Q: How does a binder cover a helical surface where small and nonpolar side chains lie between charged glutamates and arginines? That is the problem posed by this site on a bacterial Swt1-like HEPN domain-containing protein.

The target sequence: MATVYVAIAAFENTVREFVSKRLLEIVGADWWKSAVPEKIRTRAETRMAQEAKVRWHTPRGDEPLNYTEFGDLASIMANNWQHFENHLESQDWTRQIMSTLERSRNVIMHSGELGLQDVERIGTAIRDWIRQVGA

The starting minibinder, 72 residues long: DKLKEFTEEIKKRFPGYSEAKINLMFALFKLYYEINGLSSYTEEFIRDIKVNLAKSEEKGDEIIEFLKKLFQ

Folding the sequences together gives this model.
């Protein structure tokens, strides 16, 4: 389970990098405020502020994007679909990939175990993404 | 640990790869290496790392060789 969790986390960070680089390039330095839906932006900023209060623990990261989840990332891409449509198969495909990985991550986080078929599904989803997006 | 050693070496040899990409290369290799039931797919997953993450046959070969040595 630990190895699978690390793979999902590493993948999530590549998705964050993809989203941030694409929006920075096209929308510009103000992309977090201008391109991210207010509800997602506010929630991520609240999480960041709350973790900053717990000084004995290392926070998740220095950027608000680090406080988004797979569902948030899918929604950001859908809201800016004109900037992502040439890189992604469809909004539905994108949401399905993110949902699949989030489901498995949540099982592990609640001390559950994944079967071999579930692990293979995770590997396939990551492979499909990197083949499609190329990053 | 192995991840730290990999990250430092790849950043040194190939400064163009982001930390996120380096971490994913390692994580995918470790995942497939540790899962005995996927031995029949090892070459296919290695090719995916080379083609889709490294995006260079030459650099990809060096990266995979280093990973193999690291997990000996």
């Amino acid at each position: 389970m630990a190895t699978v969790y690390v793979a999902i986390a590493a993948f999530e960070n590549t998705v964050r990098e993809f989203v941030s680089k694409r929006l920075l390039e096209i929308v510009g330095a103000d992309w977090w405020k201008s391109a991210v839906p207010e509800k997602i932006r506010t929630r991520a900023e609240t999480r960041m502020a709350q973790e900053a209060k717990v000084r004995w623990h290392t926070p998740r990261g220095d950027e608000p994007l680090n406080y988004t989840e797979f569902g948030d990332l899918a929604s950001i891409m859908a809201n800016n679909w004109q900037h992502f449509e040439n890189h992604l198969e469809s909004q539905d495909w994108t949401r399905q990939i993110m949902s699949t990985l989030e489901r498995s991550r949540n099982v592990i986080m609640h001390s559950g175990e994944l079967g071999l078929q579930d692990v293979e599904r995770i590997g396939t989803a990551i492979r499909d993404w990197i083949r499609q997006v190329g990053a | 640990d192995k991840l730290k050693e990999f990250t430092e070496e790849i950043k040194k040899r190939f400064p163009g790869y982001s930390e996120a990409k380096i971490n994913l290369m390692f994580a995918l290799f470790k995942l497939y290496y540790e899962i005995n039931g996927l031995s029949s797919y090892t070459e296919e997953f290695i090719r995916d790392i080379k083609v889709n993450l490294a995006k260079s046959e030459e650099k990809g070969d060096e990266i995979i060789e280093f990973l193999k040595k690291l997990f000996q």

A: The structures and binding effects discussed here are all computed, and none is measured. Initially, the binder's helix 2 lays A20, L24, A27 and L31 along the target from T3 to T14. On helix 3, binder E44 forms a salt bridge with target R127, and D48 with both R127 and R131. Each step applies script-chosen replacements to the current lead, the best binder so far.

Q: What do L28H, E34Q, F45M and N52M do?

A: Computed binding goes down. Binder M45 loses the phenylalanine's contact with target R127, M52 keeps I130 but lets go of R131, and H28 shifts from I126 to I130. Q34 preserves the hydrogen bond to target T3. Poorer packing against the arginines may contribute.

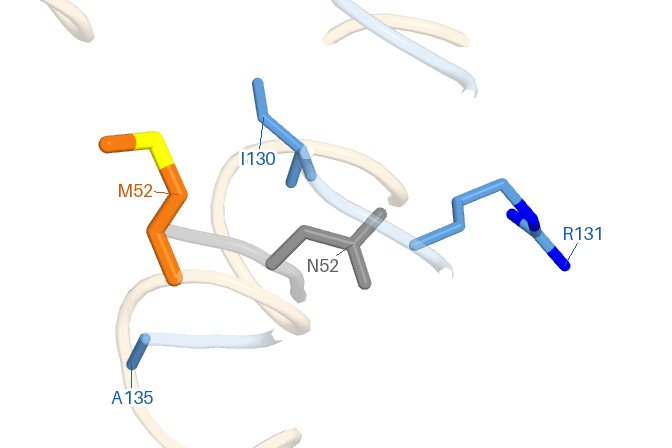
N52M beside target I130, R131 and A135, with the old side chain gray, the new one orange and target residues blue. Only one of the repeated predictions is pictured each time, with dashes for its possible hydrogen bonds; the description keeps to bonds found in a majority of the models.

Q: What about L24A with D48N?

A: Computed binding falls sharply, and the complex cannot be modelled reliably. Binder L24 normally rests on target A10, F11 and T14, a patch that alanine is probably too small to cover. Asparagine also removes the charge behind D48's salt bridges, so the blame cannot be divided.

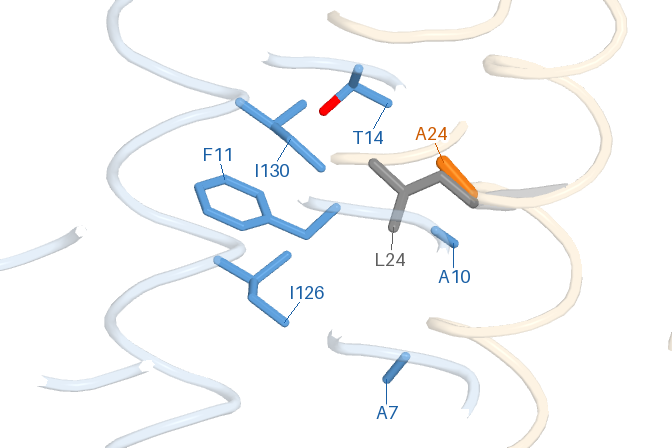
L24A among target A10, F11, T14 and I130.

Q: And A20R, N23Y, I35M and N52Q?

A: This step lowers computed binding. Binder R20 trades target N13 and T14 for a salt bridge to E17, Y23 reaches V6 and A10, M35 meets V119, and Q52 retains I130 and R131. However, binder S18 loses its hydrogen bond to target E17, L24 loses F11 and A27 loses A7. The added bulk may unseat helix 2.

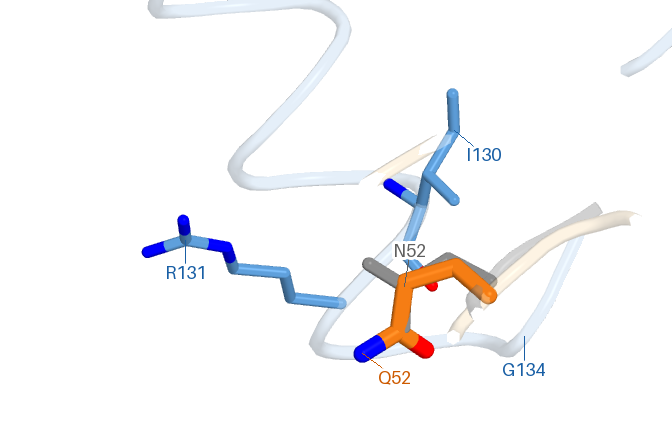
N52Q near target I130, R131 and G134.

Q: How do K30L, I35M and L53R fare?

A: They bring a large drop in computed binding, with no dependable placement. In the current lead, K30 lies against target T3, I35 skims L116 and V119, and L53 meets I130. A charged arginine beside that nonpolar isoleucine is one plausible cause.

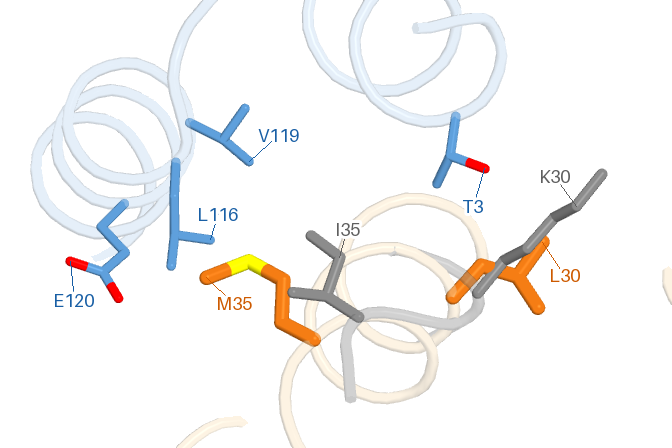
I35M and K30L with target T3, L116, V119 and E120.

Q: What follows from A20Q, E44D and K55T?

A: Computed binding declines. Binder Q20 adds target E17 to its neighbours N13 and T14, but the shorter D44 gives up the R127 salt bridge, and T55 loses the hydrogen bond to G134's backbone. Which replacement matters is unresolved.

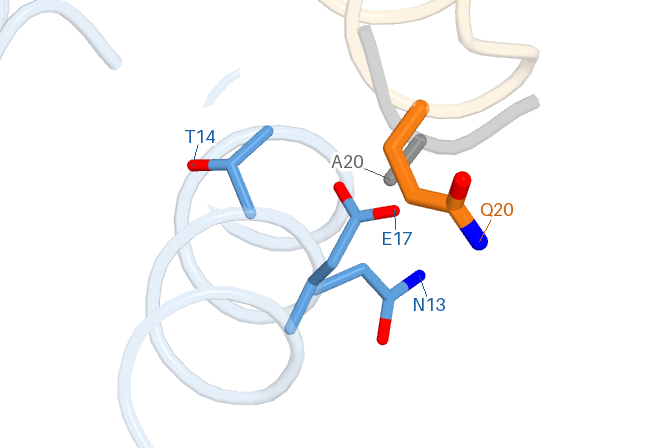
A20Q beside target N13, T14 and E17.

Q: Suppose the replacements are S18V, N23Q, E34D and K55Q?

A: Computed binding goes down, and the bound arrangement is uncertain. Valine lacks the hydroxyl that links binder S18 to target E17, while aspartate may fall short of target T3, E34's partner. The original N23 only brushes target A10, and K55 bonds to G134. Disrupted hydrogen bonding is a reasonable guess.

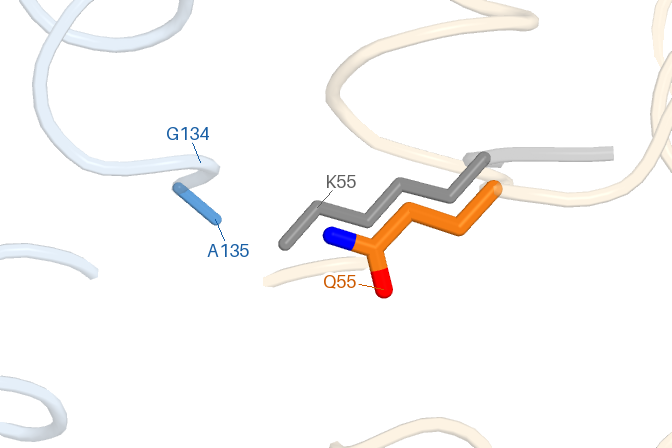
K55Q near target G134 and A135.

Q: What happens with L38I and D48S?

A: Computed binding holds roughly level, so the starting design stays. Binder S48 forfeits the salt bridges to target R127 and R131, and F45 comes off R127, while I38 touches L116 as well as E120. Either those bridges contribute little here or the new packing compensates.

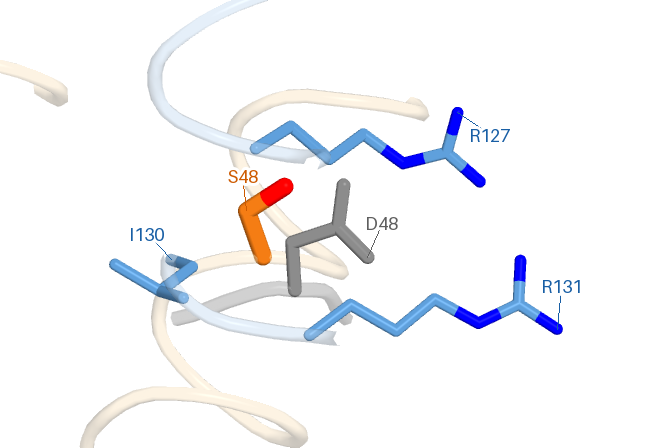
D48S with target R127, I130 and R131.

Q: And N36V, E44D and K55G?

A: Computed binding goes up, and all three carry forward. Binder V36 grazes target L116, V119 and E120, where asparagine has no lasting contact, and L31 gains V119. D44 loses the R127 salt bridge and G55 leaves G134, so neither contact appears essential. Valine may suit this largely nonpolar patch, though its effect is not isolated.

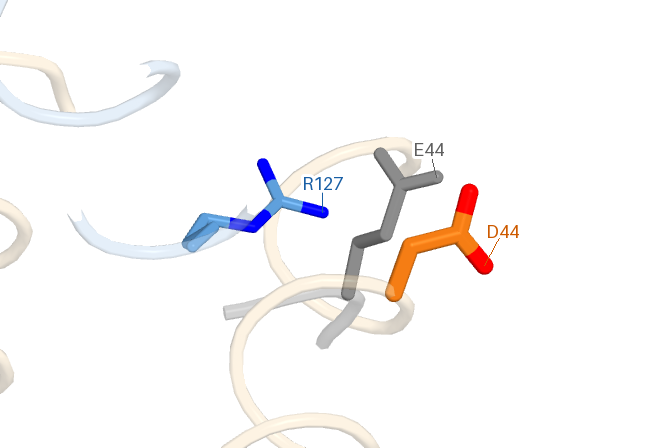
E44D beside target R127.

Q: What comes of K30A with K50Y?

A: Computed binding rises sharply, making this the current lead. Binder A30 largely withdraws from target T3, and position 50 has no stable target contact before or after. Elsewhere, binder L31 exchanges target T3 for A7 and F45 gains G123 and T124, while L28 loses I126 and N52 loses I130. The helices may settle differently, but the contacts do not clearly explain so large a gain.

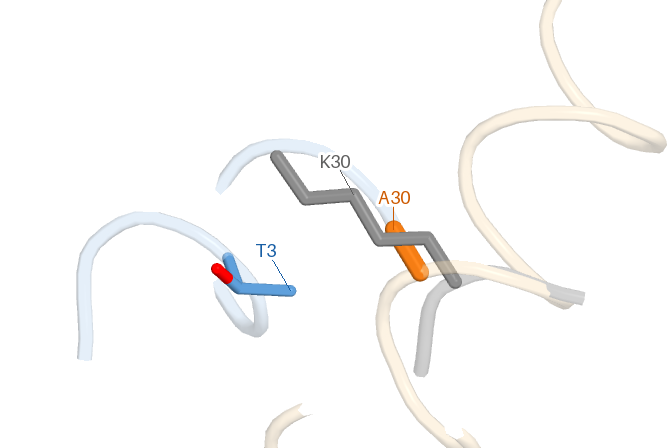
K30A beside target T3.

Q: How about A20L, L24I and E34G?

A: Computed binding plunges, leaving no trustworthy model of the complex. Leucine may crowd target N13 and T14, where binder A20 fits, and isoleucine branches differently from L24 over A10 and F11. Glycine removes the side chain that bonds to target T3 and may loosen helix 2.

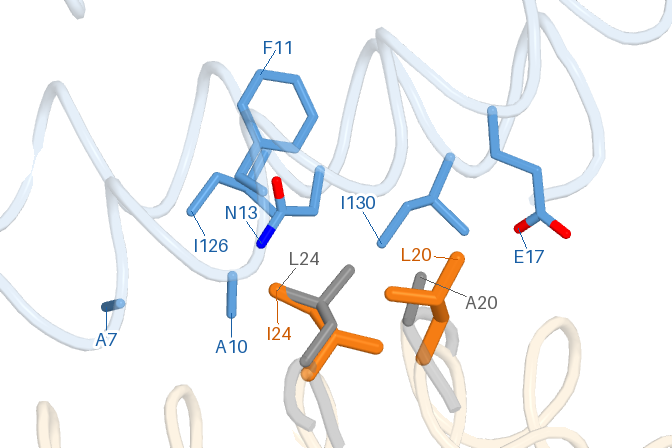
L24I and A20L with target A10, F11, N13 and E17.

Q: What do S18Q, K21E, N23H and L24Y give?

A: They give far lower computed binding and no reliable placement. Binder K21 and N23 scarcely reach the target in the current lead, whereas S18 bonds to E17 and L24 covers A10, F11 and T14. Tyrosine may be too large and polar for that patch, though the other replacements could contribute.

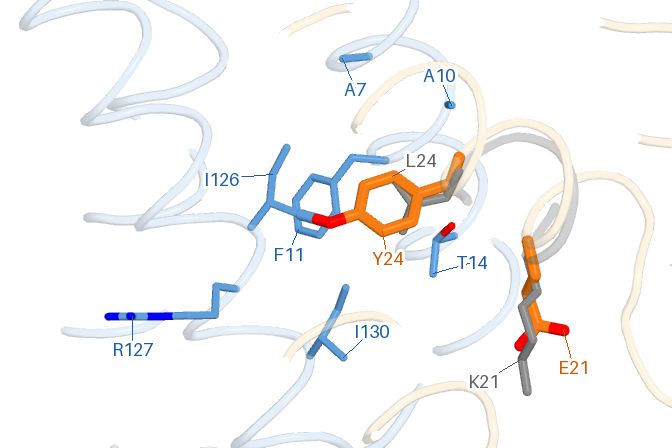
L24Y and K21E near target A10, F11, T14 and I130.

Q: And L3E, Y41E, D48E and E58K?

A: Computed binding increases, and all four join the current lead. Binder E48 keeps the salt bridges to target R127 and R131 and now also lies against R127, plausibly thanks to its extra methylene. Binder positions 3, 41 and 58 make no persistent target contact either way, but could act through charge or folding.

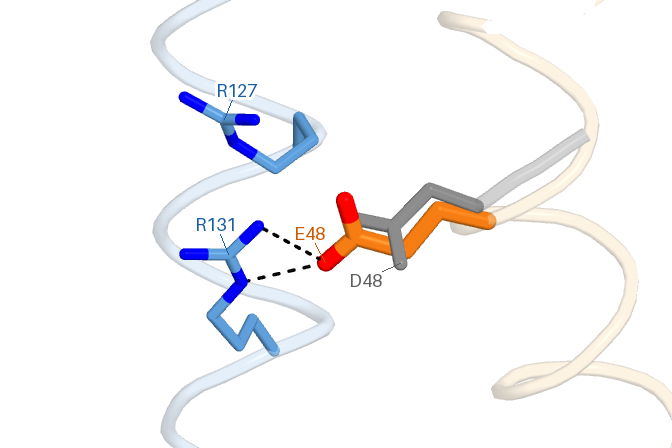
D48E with target R127 and R131.

Q: What does Y32F with E48D do?

A: It sends computed binding down. Binder D48 retains the salt bridges but loses the packing against target R127, which supports a role for glutamate's length. Yet F32, lacking tyrosine's hydroxyl, also eases away from target G123, while binder I35 loses V4 and I49 loses I130. Either replacement could be responsible.

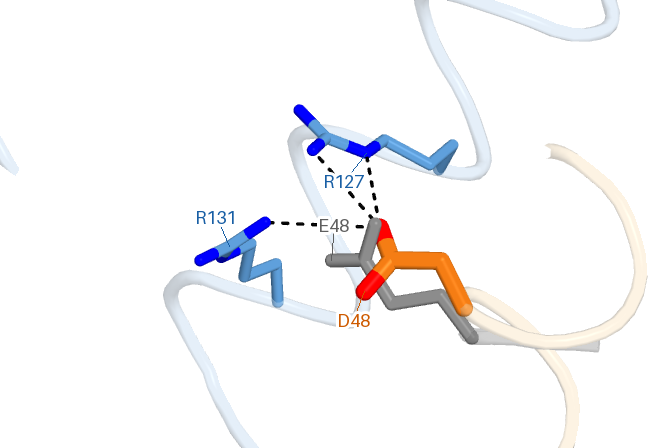
E48D with target R127 and R131.

Q: What about I35M, V36I, I49H and L53Y?

A: Computed binding drops steeply. Binder I36 gains packing against target V119 and E120, but M35 loses V119, H49 loses R127 and Y53 loses I130. Binder F45 slides from target G123 and T124 toward I130 and R131, and E48 stops packing against R127. This suggests that aliphatic side chains at 49 and 53 help position helix 3.

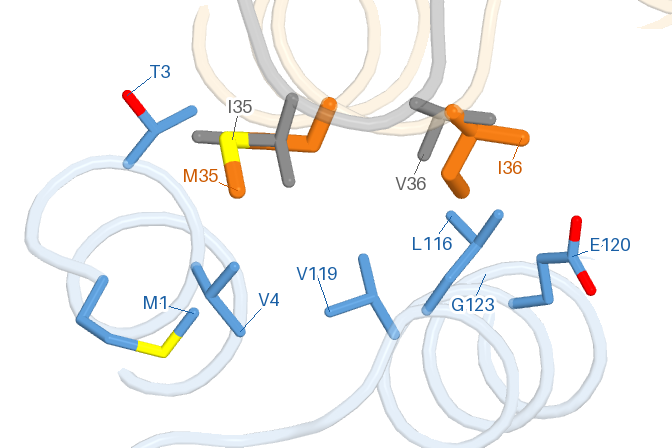
I35M and V36I among target T3, V4, V119 and E120.

Q: How do A27F, L31M, F45Y and E48Q compare?

A: Computed binding is lower. Binder F27 adds target A10, M31 adds I122, and Y45 hydrogen-bonds to T124 and R127 while leaving G123. Neutral Q48 loses hold of both target arginines, and binder I35 and I49 lose T3 and I130 respectively. The new contacts apparently fail to repay those losses.

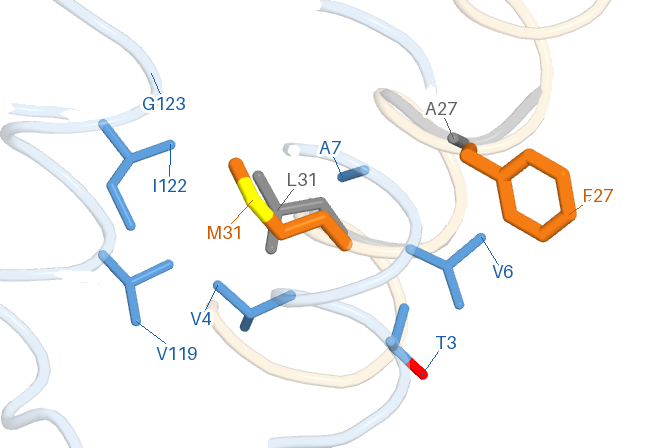
L31M and A27F with target V4, V6, A7, V119 and I122.

Q: What happens with A20Q, Y32N and F45L?

A: A large fall in computed binding follows, with no clear bound arrangement. Binder Y32 and F45 both lie over target G123, where the absence of a side chain leaves room for rings. Smaller residues probably cover it less well, and Q20 adds bulk where alanine meets target N13 and T14.

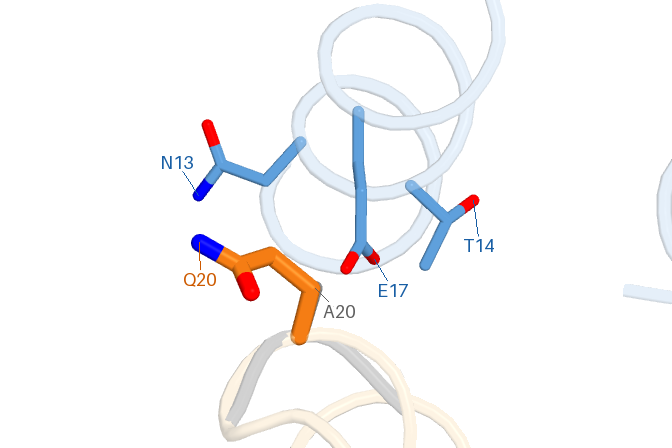
A20Q near target N13, T14 and E17.

Q: And S18T, L24K and F45Y?

A: Computed binding goes far down, and the binder's position is unresolved. Lysine would put a charge on L24's mostly nonpolar footing of target A10, F11 and T14, which seems the likeliest cause. T18 also adds a methyl near target E17, and Y45 a hydroxyl near T124 and R127.

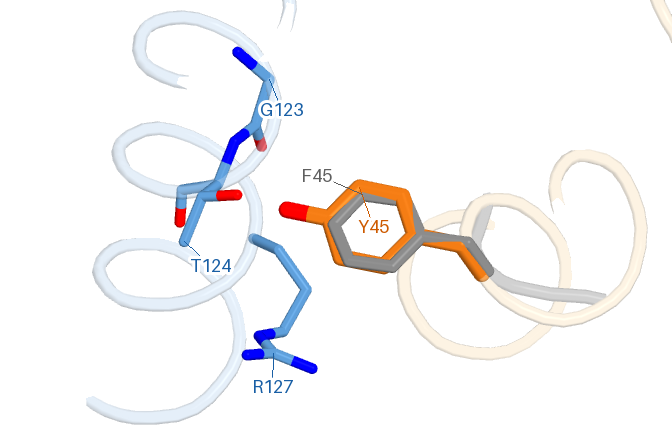
F45Y, laid onto the earlier design's pose, with target G123, T124 and R127.

Q: Which design comes out best overall?

A: The one carrying L3E, K30A, N36V, Y41E, E44D, D48E, K50Y, K55G and E58K. Its computed binding is far above the starting design's, and its interface is predicted with confidence.

Its sequence: DKEKEFTEEIKKRFPGYSEAKINLMFALFALYYEIVGLSSETEDFIREIYVNLAGSEKKGDEIIEFLKKLFQ

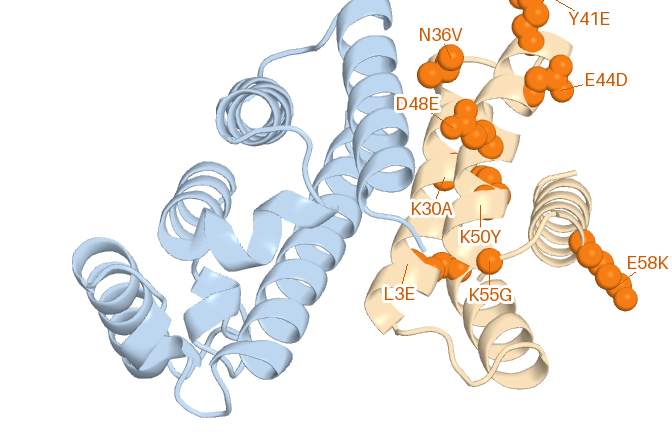
The final complex, with the target pale blue, the binder pale orange and side chains that differ from the start as orange spheres.

Q: What does this target want from a binder?

A: The predictions favor a closely fitted nonpolar face on helix 2: small A20 against target N13 and T14, small A27 against V6 and A7, L24 on A10, F11 and T14, and aliphatic L31 and I35 around V4 and V119. At the edges, binder S18 and E34 hydrogen-bond to target E17 and T3. Aromatic Y32 and F45 cover target G123, aliphatic I49 and L53 meet I130, and glutamate at 48 pairs with R127 and R131.

Because every step combines replacements, these preferences are inferences. The clearest warning concerns binder L24: each variant with alanine, isoleucine, tyrosine or lysine there has far lower computed binding. Designs with more bulk at 20, methionine at 35, a replacement for F45, or arginine or tyrosine at 53 also fare worse. Overall, the predictions favor keeping both helices seated over adding contacts with larger side chains.